Fitting a nanobody to the helices and loops of a Gnk2-homologous domain

A binder at this site has to cover helical surface that is partly greasy and partly charged. Alanines and branched hydrocarbon side chains lie near tyrosine rings, a lysine and an aspartate, with loops alongside. The chemical problem is to bury the nonpolar patches closely without stranding a polar group away from both water and a partner.

The target is a Gnk2-homologous domain-containing protein from flowering plants: MMVVKTPLTLVLILALSSELAKGIPNTNLTQVLCNGAQYFKDDPFAISLAYVLAELVSTTPSRQGYDYHNISPYPNAFAYGHAACNNNTTTTSLTKQDCKTCLDSAKDNLLTSCDAQIGGRVLLVDCTMRYEQYPFDD

The starting nanobody is: QVQLVESGGGLVQAGDSLRLSCAASGRIFDLVFLGWFRQAPGKERERVASILVRPDEKDYADSVKGRFTISRDNAKRTLYLQMNTLKPEDTAVYYCAALSRSANAYWGQGTQVTVSS

The predicted pose of the binder on its target:
């Protein structure tokens, strides 16, 4: 037995092999597109954007197909978002935690690369994230 | 980098008042959203009240308008929820939440509010 009382060795091996062997999720940035127009530092859009991106990271991993679109709830400055994680079961099998990790990296890349801009899109190897001030299909 | 700790929950009777507090510590200077959420058994977590960075932008769920008041004391780094005229349907775990400008979400551990009829 030991599955429930599994020796620390087995638990550590599973955790280590997950980190060392896979390189999953692959968060390498492959594309960045930013809208060149900027919003002001205290613009209410900044708050709407923060809400949308945080929800994309937290909720997308629980959606079927790892694909989620959202809208900020604040009527004075709408932000629109879309996130997706790699869902190809034949080549890569992302767990919910892998999807969250990738999207957290996508969020950081997006805010760093498209700082204070009214729209942006990043493609990482295992996930994508986009935001705009308008509804969009992609 | 932000820690939120709620307090003030408890068991009260319908019609009573309670005041919840949420103490914030850590790197709080970049927070742009502060709010209270609640989750009743078997229900989804819902936003109850929130404050945006702009001083006058408070917002309330329809179910609590006129009964609950959100406020903050920046010197004490504390967010408050004054809950008046409590009803049994207000029974839930109440969570303090914050968002940073970098879209990082922070949550407290929750405080139970139980309103008996």
């Amino acid at each position: 037995m030991m599955v429930v009382k599994t020796p620390l060795t087995l638990v550590l091996i599973l955790a280590l092999s997950s980190e060392l062997a896979k390189g999953i999720p692959n968060t390498n940035l492959t594309q960045v597109l930013c809208n060149g127009a900027q919003y002001f530092k205290d613009d209410p859009f900044a708050i709407s954007l923060a809400y949308v991106l945080a929800e994309l990271v937290s909720t997308t991993p629980s959606r079927q197909g790892y694909d989620y679109h959202n809208i900020s709830p604040y009527p004075n400055a709408f932000a629109y978002g879309h996130a997706a994680c790699n869902n190809n079961t034949t080549t890569t099998s992302l767990t919910k935690q892998d999807c969250k990790t990738c999207l957290d990296s996508a969020k950081d890349n997006l805010l760093t690369s498209c700082d204070a801009q009214i729209g942006g899109r990043v493609l990482l190897v295992d996930c994508t994230m986009r935001y705009e001030q308008y509804p969009f299909d992609d | 980098q932000v820690q939120l700790v709620e307090s003030g929950g408890g068991l009260v009777q319908a019609g009573d008042s309670l005041r919840l507090s949420c103490a914030a510590s850590g790197r709080i200077f970049d927070l742009v959203f502060l709010g209270w959420f609640r989750q009743a058994p078997g229900k989804e977590r819902e936003r109850v009240a929130s404050i945006l960075v702009r001083p006058d932008e408070k917002d309330y769920a329809d179910s609590v308008k006129g009964r609950f008041t959100i406020s903050r004391d920046n010197a004490k780094r504390t967010l408050y929820l004054q809950m008046n005229t409590l009803k049994p349907e207000d029974t839930a775990v109440y969570y303090c939440a914050a968002l940073s400008r970098s879209a990082n979400a922070y949550w407290g551990q929750g405080t139970q509010v139980t309103v008996s009829s």

Residues are numbered sequentially along each chain, not by an antibody scheme. All structures and outcomes here are computed predictions, not measurements.

At the outset, the binder's V32 in CDR1 rests on target I47, while its F33 and the CDR2 residue L52 meet target Y74 in a loop. In CDR3, L99 covers target A50 and Y51, and A103 and N104 hydrogen-bond to target K107. Each mutant is compared with the parent, the best design so far, and every substitution is in the binder.

1. R54→F is predicted to weaken binding. The parent's CDR2 arginine lies against target P44, and the mutant cannot be placed with confidence. An aromatic ring can pack well on proline, but this spot also neighbours target D42, so the lost positive charge may matter more.

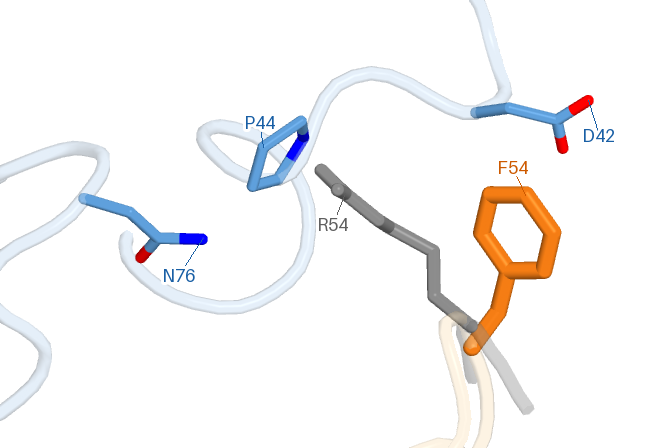
R54→F near target D42, P44 and N76, with the old side chain in gray, the new one in orange and target residues in blue. In every panel, a dashed line is a polar contact in that particular model; some don't hold up in repeat predictions, and the text doesn't count them.

2. F33→S/N104→Q is inferior by the score, and its binding mode is uncertain. Serine removes the ring that meets target Y74, while glutamine lengthens the side chain at a position that hydrogen-bonds to target K107. Either could be responsible.

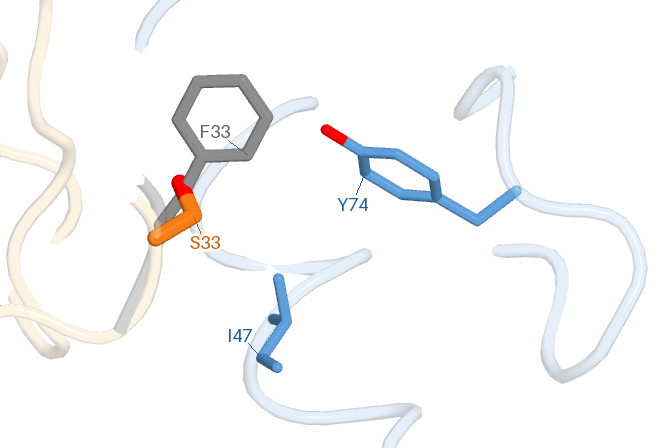
F33→S, overlaid on the parent's pose, near target I47 and Y74.

3. With L52→E, predicted affinity is lower. Leucine lays a hydrocarbon surface against target Y74, whereas the glutamate mutant finds no reliable orientation. A carboxylate is costly to strip of water, and an aromatic neighbour probably offers little in return.

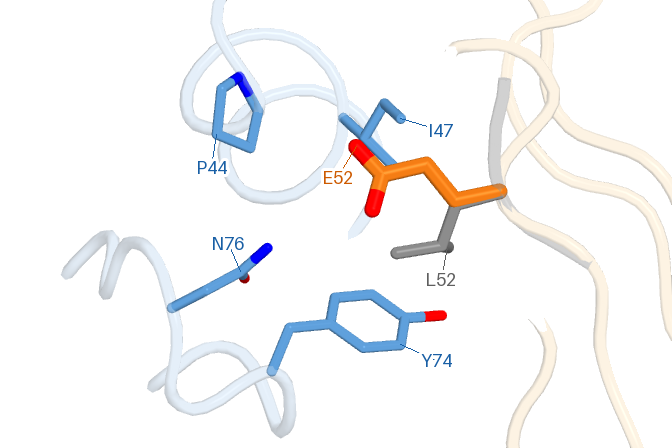
L52→E in the parent's pose, with target P44, I47, Y74 and N76.

4. V32→I/A105→S is predicted to be damaging. The binder's valine sits on target I47, and its CDR3 alanine only grazes target A54. Both substitutions are modest, yet the model no longer settles on a complex, and the old contacts do not reveal why.

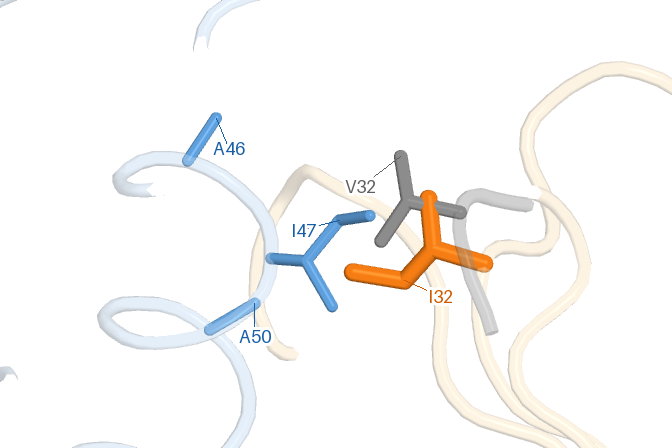
V32→I beside target A46, I47 and A50.

5. L52→N/S102→R is predicted to bind more tightly and becomes the parent. Asparagine at 52 packs against target I47, where leucine met Y74. In CDR3, a serine that just brushed target K107 and L111 gives way to an arginine long enough to hydrogen-bond to target T112. That bond is a plausible source of the gain, though this mutant cannot separate the two substitutions.

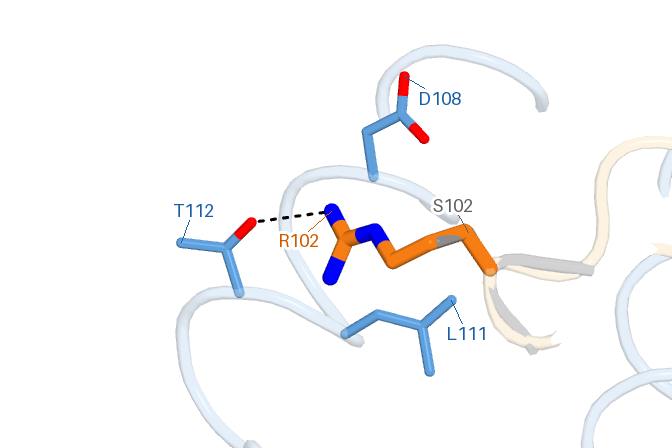
S102→R with target D108, L111 and T112.

6. R54→K/R101→P is predicted to weaken binding sharply, leaving no dependable pose. In this parent, binder R54 forms a salt bridge with target D42, and binder R101 hydrogen-bonds to the backbone of target K41. Lysine keeps the charge with a different reach, while proline has no hydrogen-bond donor and constrains CDR3. Their shares of the loss are unknown.

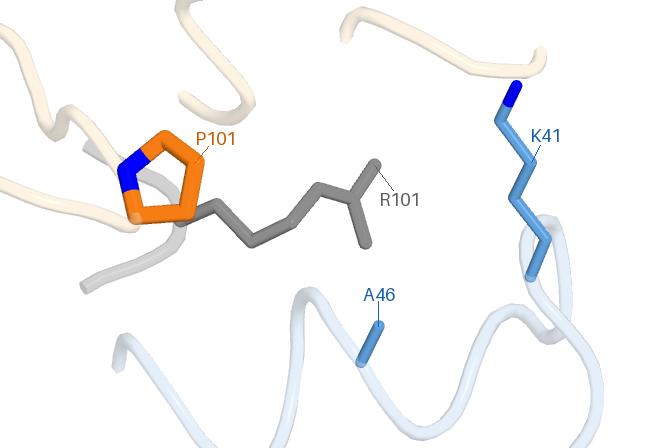
R101→P, superimposed on the parent's pose, near target K41 and A46.

7. F33→S/R102→K is far inferior by the score. The binder's F33 now packs against both target Y51 and Y74, and its R102 bonds to target T112. The mutant, which has no credible placement, gives up the ring and trades guanidinium for a shorter amine. Both mutants carrying S33 fare poorly, but each has a second substitution.

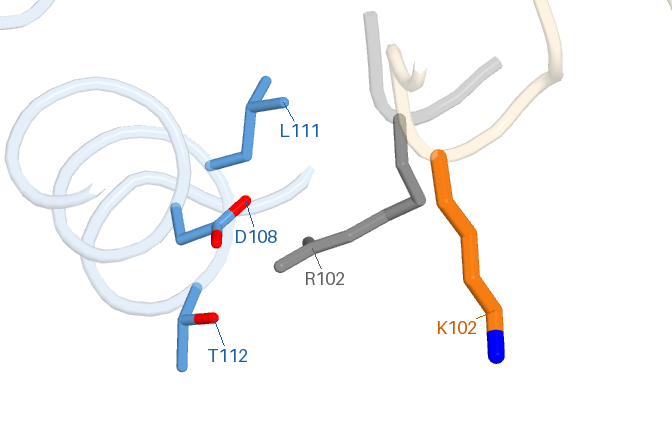
R102→K on the parent's pose, beside target D108, L111 and T112.

8. L99→I is predicted to be advantageous and is carried forward. Isoleucine keeps leucine's contacts with target A50 and Y51 and adds target A54. The two side chains are isomers, so the gain probably comes from shape: branching nearer the backbone seems to fit this shallow, alanine-rich helix face better.

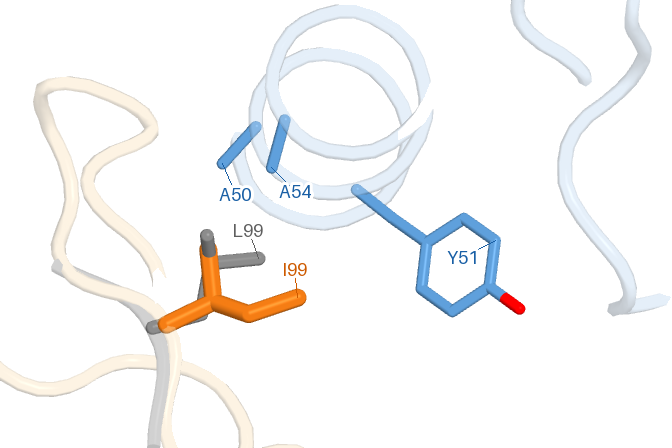
L99→I against target A50, Y51 and A54.

9. Predicted affinity is much lower for I99→T/N104→S, and the docking becomes unreliable. Threonine keeps isoleucine's branching but brings less carbon and a hydroxyl to target A50, Y51 and A54. Serine may be too short to replace asparagine's bond to target K107. Either would undermine CDR3's contacts.

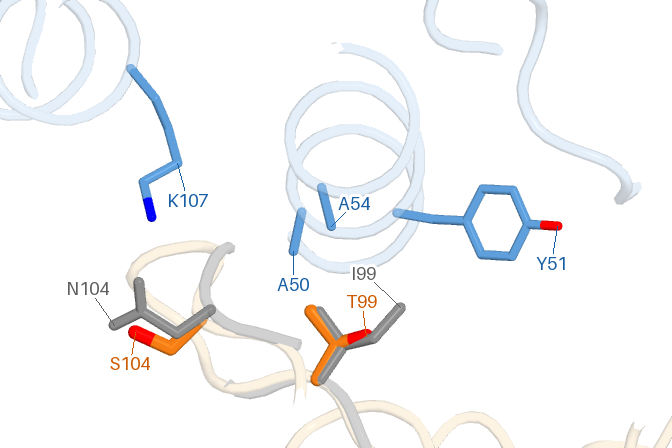
I99→T/N104→S, placed in the parent's pose, with target A50, Y51, A54 and K107.

10. S100→K is predicted to be severely damaging. This CDR3 serine makes only glancing contact with target A50, so lost contacts hardly explain why the mutant has no clear pose. A long, charged side chain may disturb the loop that positions the binder's I99 and R102.

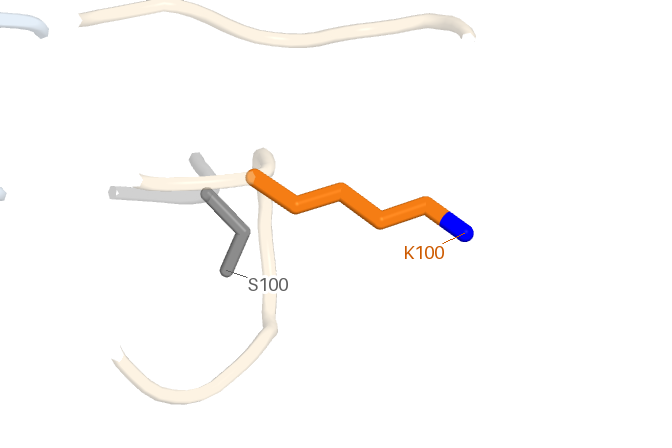
S100→K overlaid on the parent's pose, with no target residue close enough to draw.

11. D59→V is predicted to be tolerated, with essentially no change, and the parent stays. Aspartate and valine at this CDR2 position both touch target Y74, and the mutant gains a hydrogen bond from binder E57 to target N76 without net benefit. The acidic charge appears dispensable here.

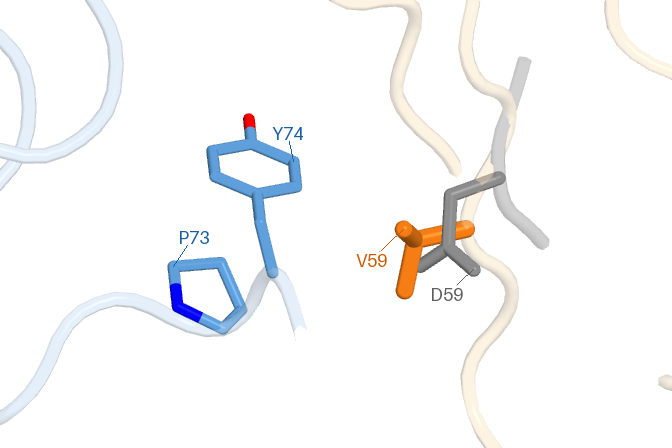
D59→V next to target P73 and Y74.

12. R102→S, a return to the starting residue, is predicted to bind more weakly. Arginine lies along target L111 and bonds to T112, while serine merely skims target K107 and L111. Binder A103 also loses contact with target A54. This isolates arginine's value and suggests that it helps seat its neighbour.

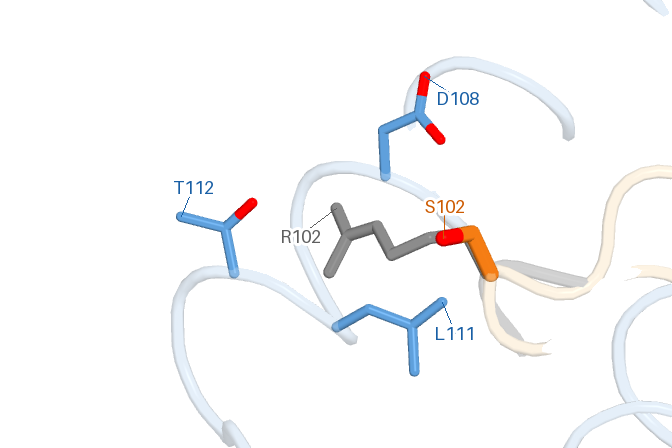
R102→S near target D108, L111 and T112.

13. A103→R is predicted to weaken binding greatly. The binder's alanine nestles among target A50, L53, A54 and K107, with its backbone hydrogen-bonded to that lysine. No convincing complex emerges with arginine, which is probably too large for the niche and brings a like charge toward the lysine.

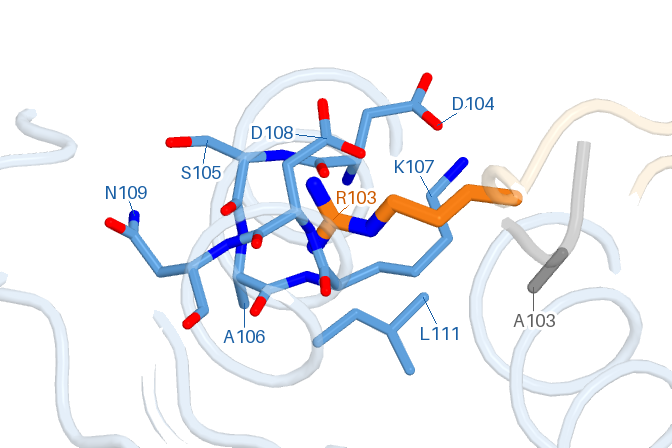
A103→R in the parent's pose, with target residues including D104, K107, D108 and L111.

14. With R102→H, predicted affinity is far lower. Histidine only brushes target K107 and L111, the bond to target T112 disappears, and binder A103 again leaves target A54. Those losses resemble serine's, but here the whole binder also shifts, which may account for the larger penalty.

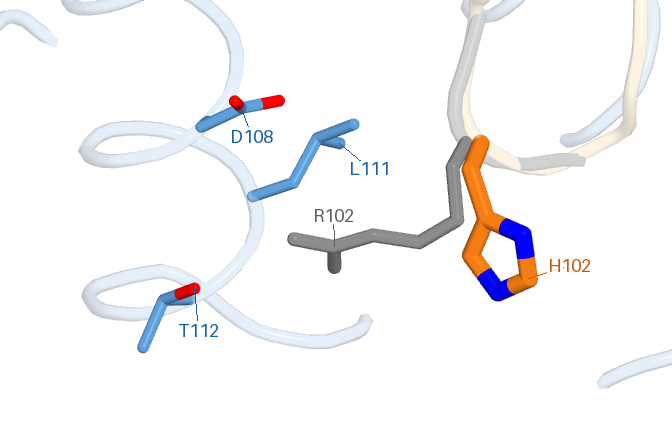
R102→H alongside target D108, L111 and T112.

15. D59→R/A103→S is inferior by the score. Arginine touches target P75 as well as Y74. Serine keeps alanine's packing partners and hydrogen-bonds to the backbone of target A50, while the backbone bond to target K107 passes to binder R102. However, binder V32 loses target I47. The new contacts may come at the cost of overall fit, though neither substitution can be blamed alone.

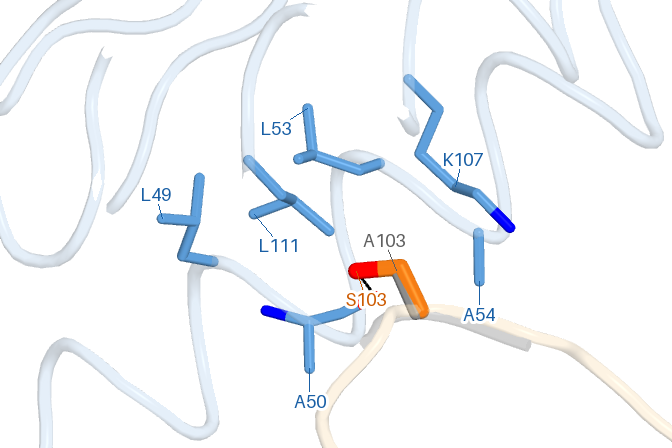
A103→S among target L49, A50, L53, A54, K107 and L111.

16. N52→W/V53→P is predicted to strengthen binding, and this mutant takes over as parent. Asparagine by now touches target I47 and Y74, and tryptophan's broad ring extends that to target Y51 and P73. The binder's framework R47 also comes to rest on target Y51. Position 53 makes no lasting contact with either residue, so the indole is the likelier contributor, although proline could help by shaping CDR2.

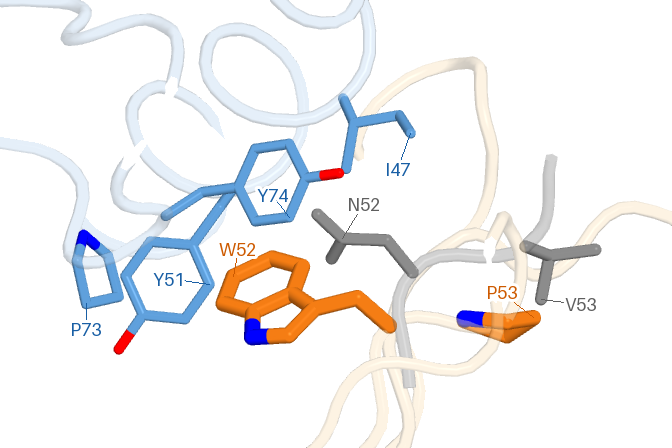
N52→W/V53→P with target I47, Y51, P73 and Y74.

17. A103→E is predicted to be highly damaging. Glutamate might in principle pair with target K107, but it must replace a methyl group enclosed by target A50, L53 and A54, and the pose becomes uncertain. Since both charges fare badly here, crowding and the cost of burying a charge are likely causes.

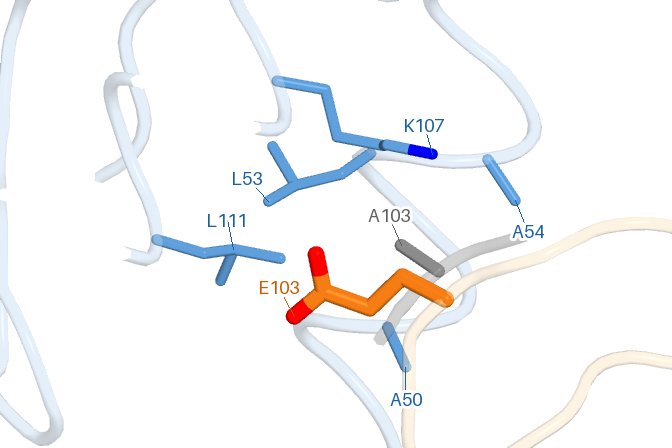
A103→E, superimposed on the parent's pose, amid target A50, L53, A54, K107 and L111.

18. F33→L/A103→V is predicted to bind much more weakly, with no trustworthy binding mode. Leucine removes the aromatic ring that meets target Y51, and valine adds branching in alanine's niche beside target A50, L53, A54 and K107. Crowding would agree with the other large residues at 103, but the lost ring may also count.

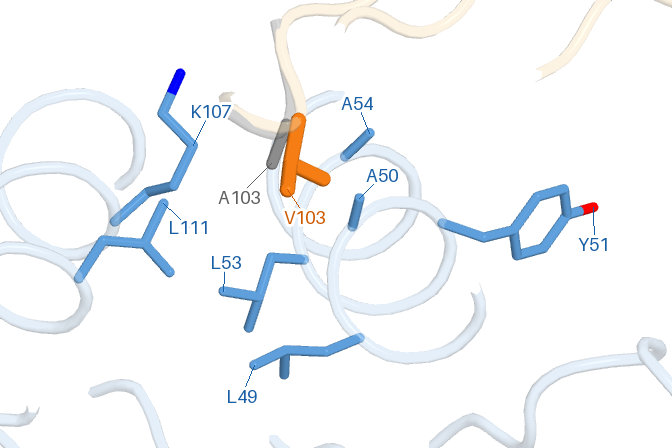
A103→V on the parent's pose, surrounded by target residues including A50, L53, A54 and K107.

The best design overall is mutant 16, which carries L52→W/V53→P/L99→I/S102→R relative to the start. It is far superior to the start by the score, and its interface is predicted with confidence.

Its sequence is: QVQLVESGGGLVQAGDSLRLSCAASGRIFDLVFLGWFRQAPGKERERVASIWPRPDEKDYADSVKGRFTISRDNAKRTLYLQMNTLKPEDTAVYYCAAISRRANAYWGQGTQVTVSS

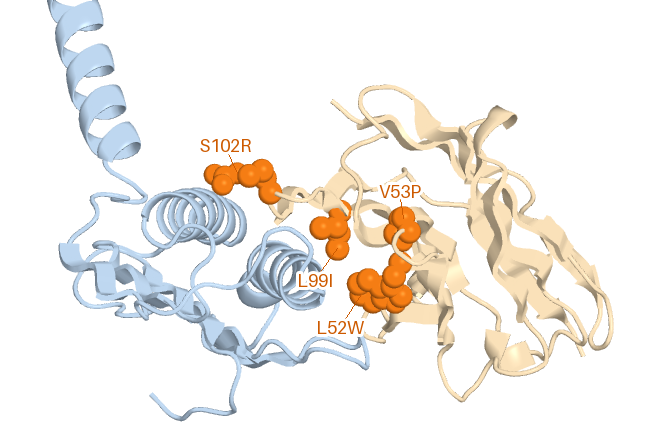
The final complex, with the target in pale blue, the binder in pale orange and side chains that differ from the start as orange spheres.

For this target, the predictions favor closely fitted nonpolar packing with polar contacts around it. The binder's best-supported choices are in CDR3: isoleucine at 99 across target A50, Y51 and A54, arginine at 102 to cover target L111 and reach T112, and a small alanine at 103, whose backbone bonds to target K107. A broad aromatic at 52, tested together with proline at 53, suits target I47, Y51, P73 and Y74.

The binder's V32 on target I47, F33 on target Y51 and N104 on target K107 look worth keeping, though none was changed alone. Its framework helps too, with R47 against target Y51 and P73, and E44 in a salt bridge with target R63.

The predictions argue against large or charged residues at binder position 103, serine or histidine at 102, lysine at 100, glutamate at 52 and phenylalanine at 54. Extra contacts alone are not enough: they appear to pay when the rest of the interface stays in place.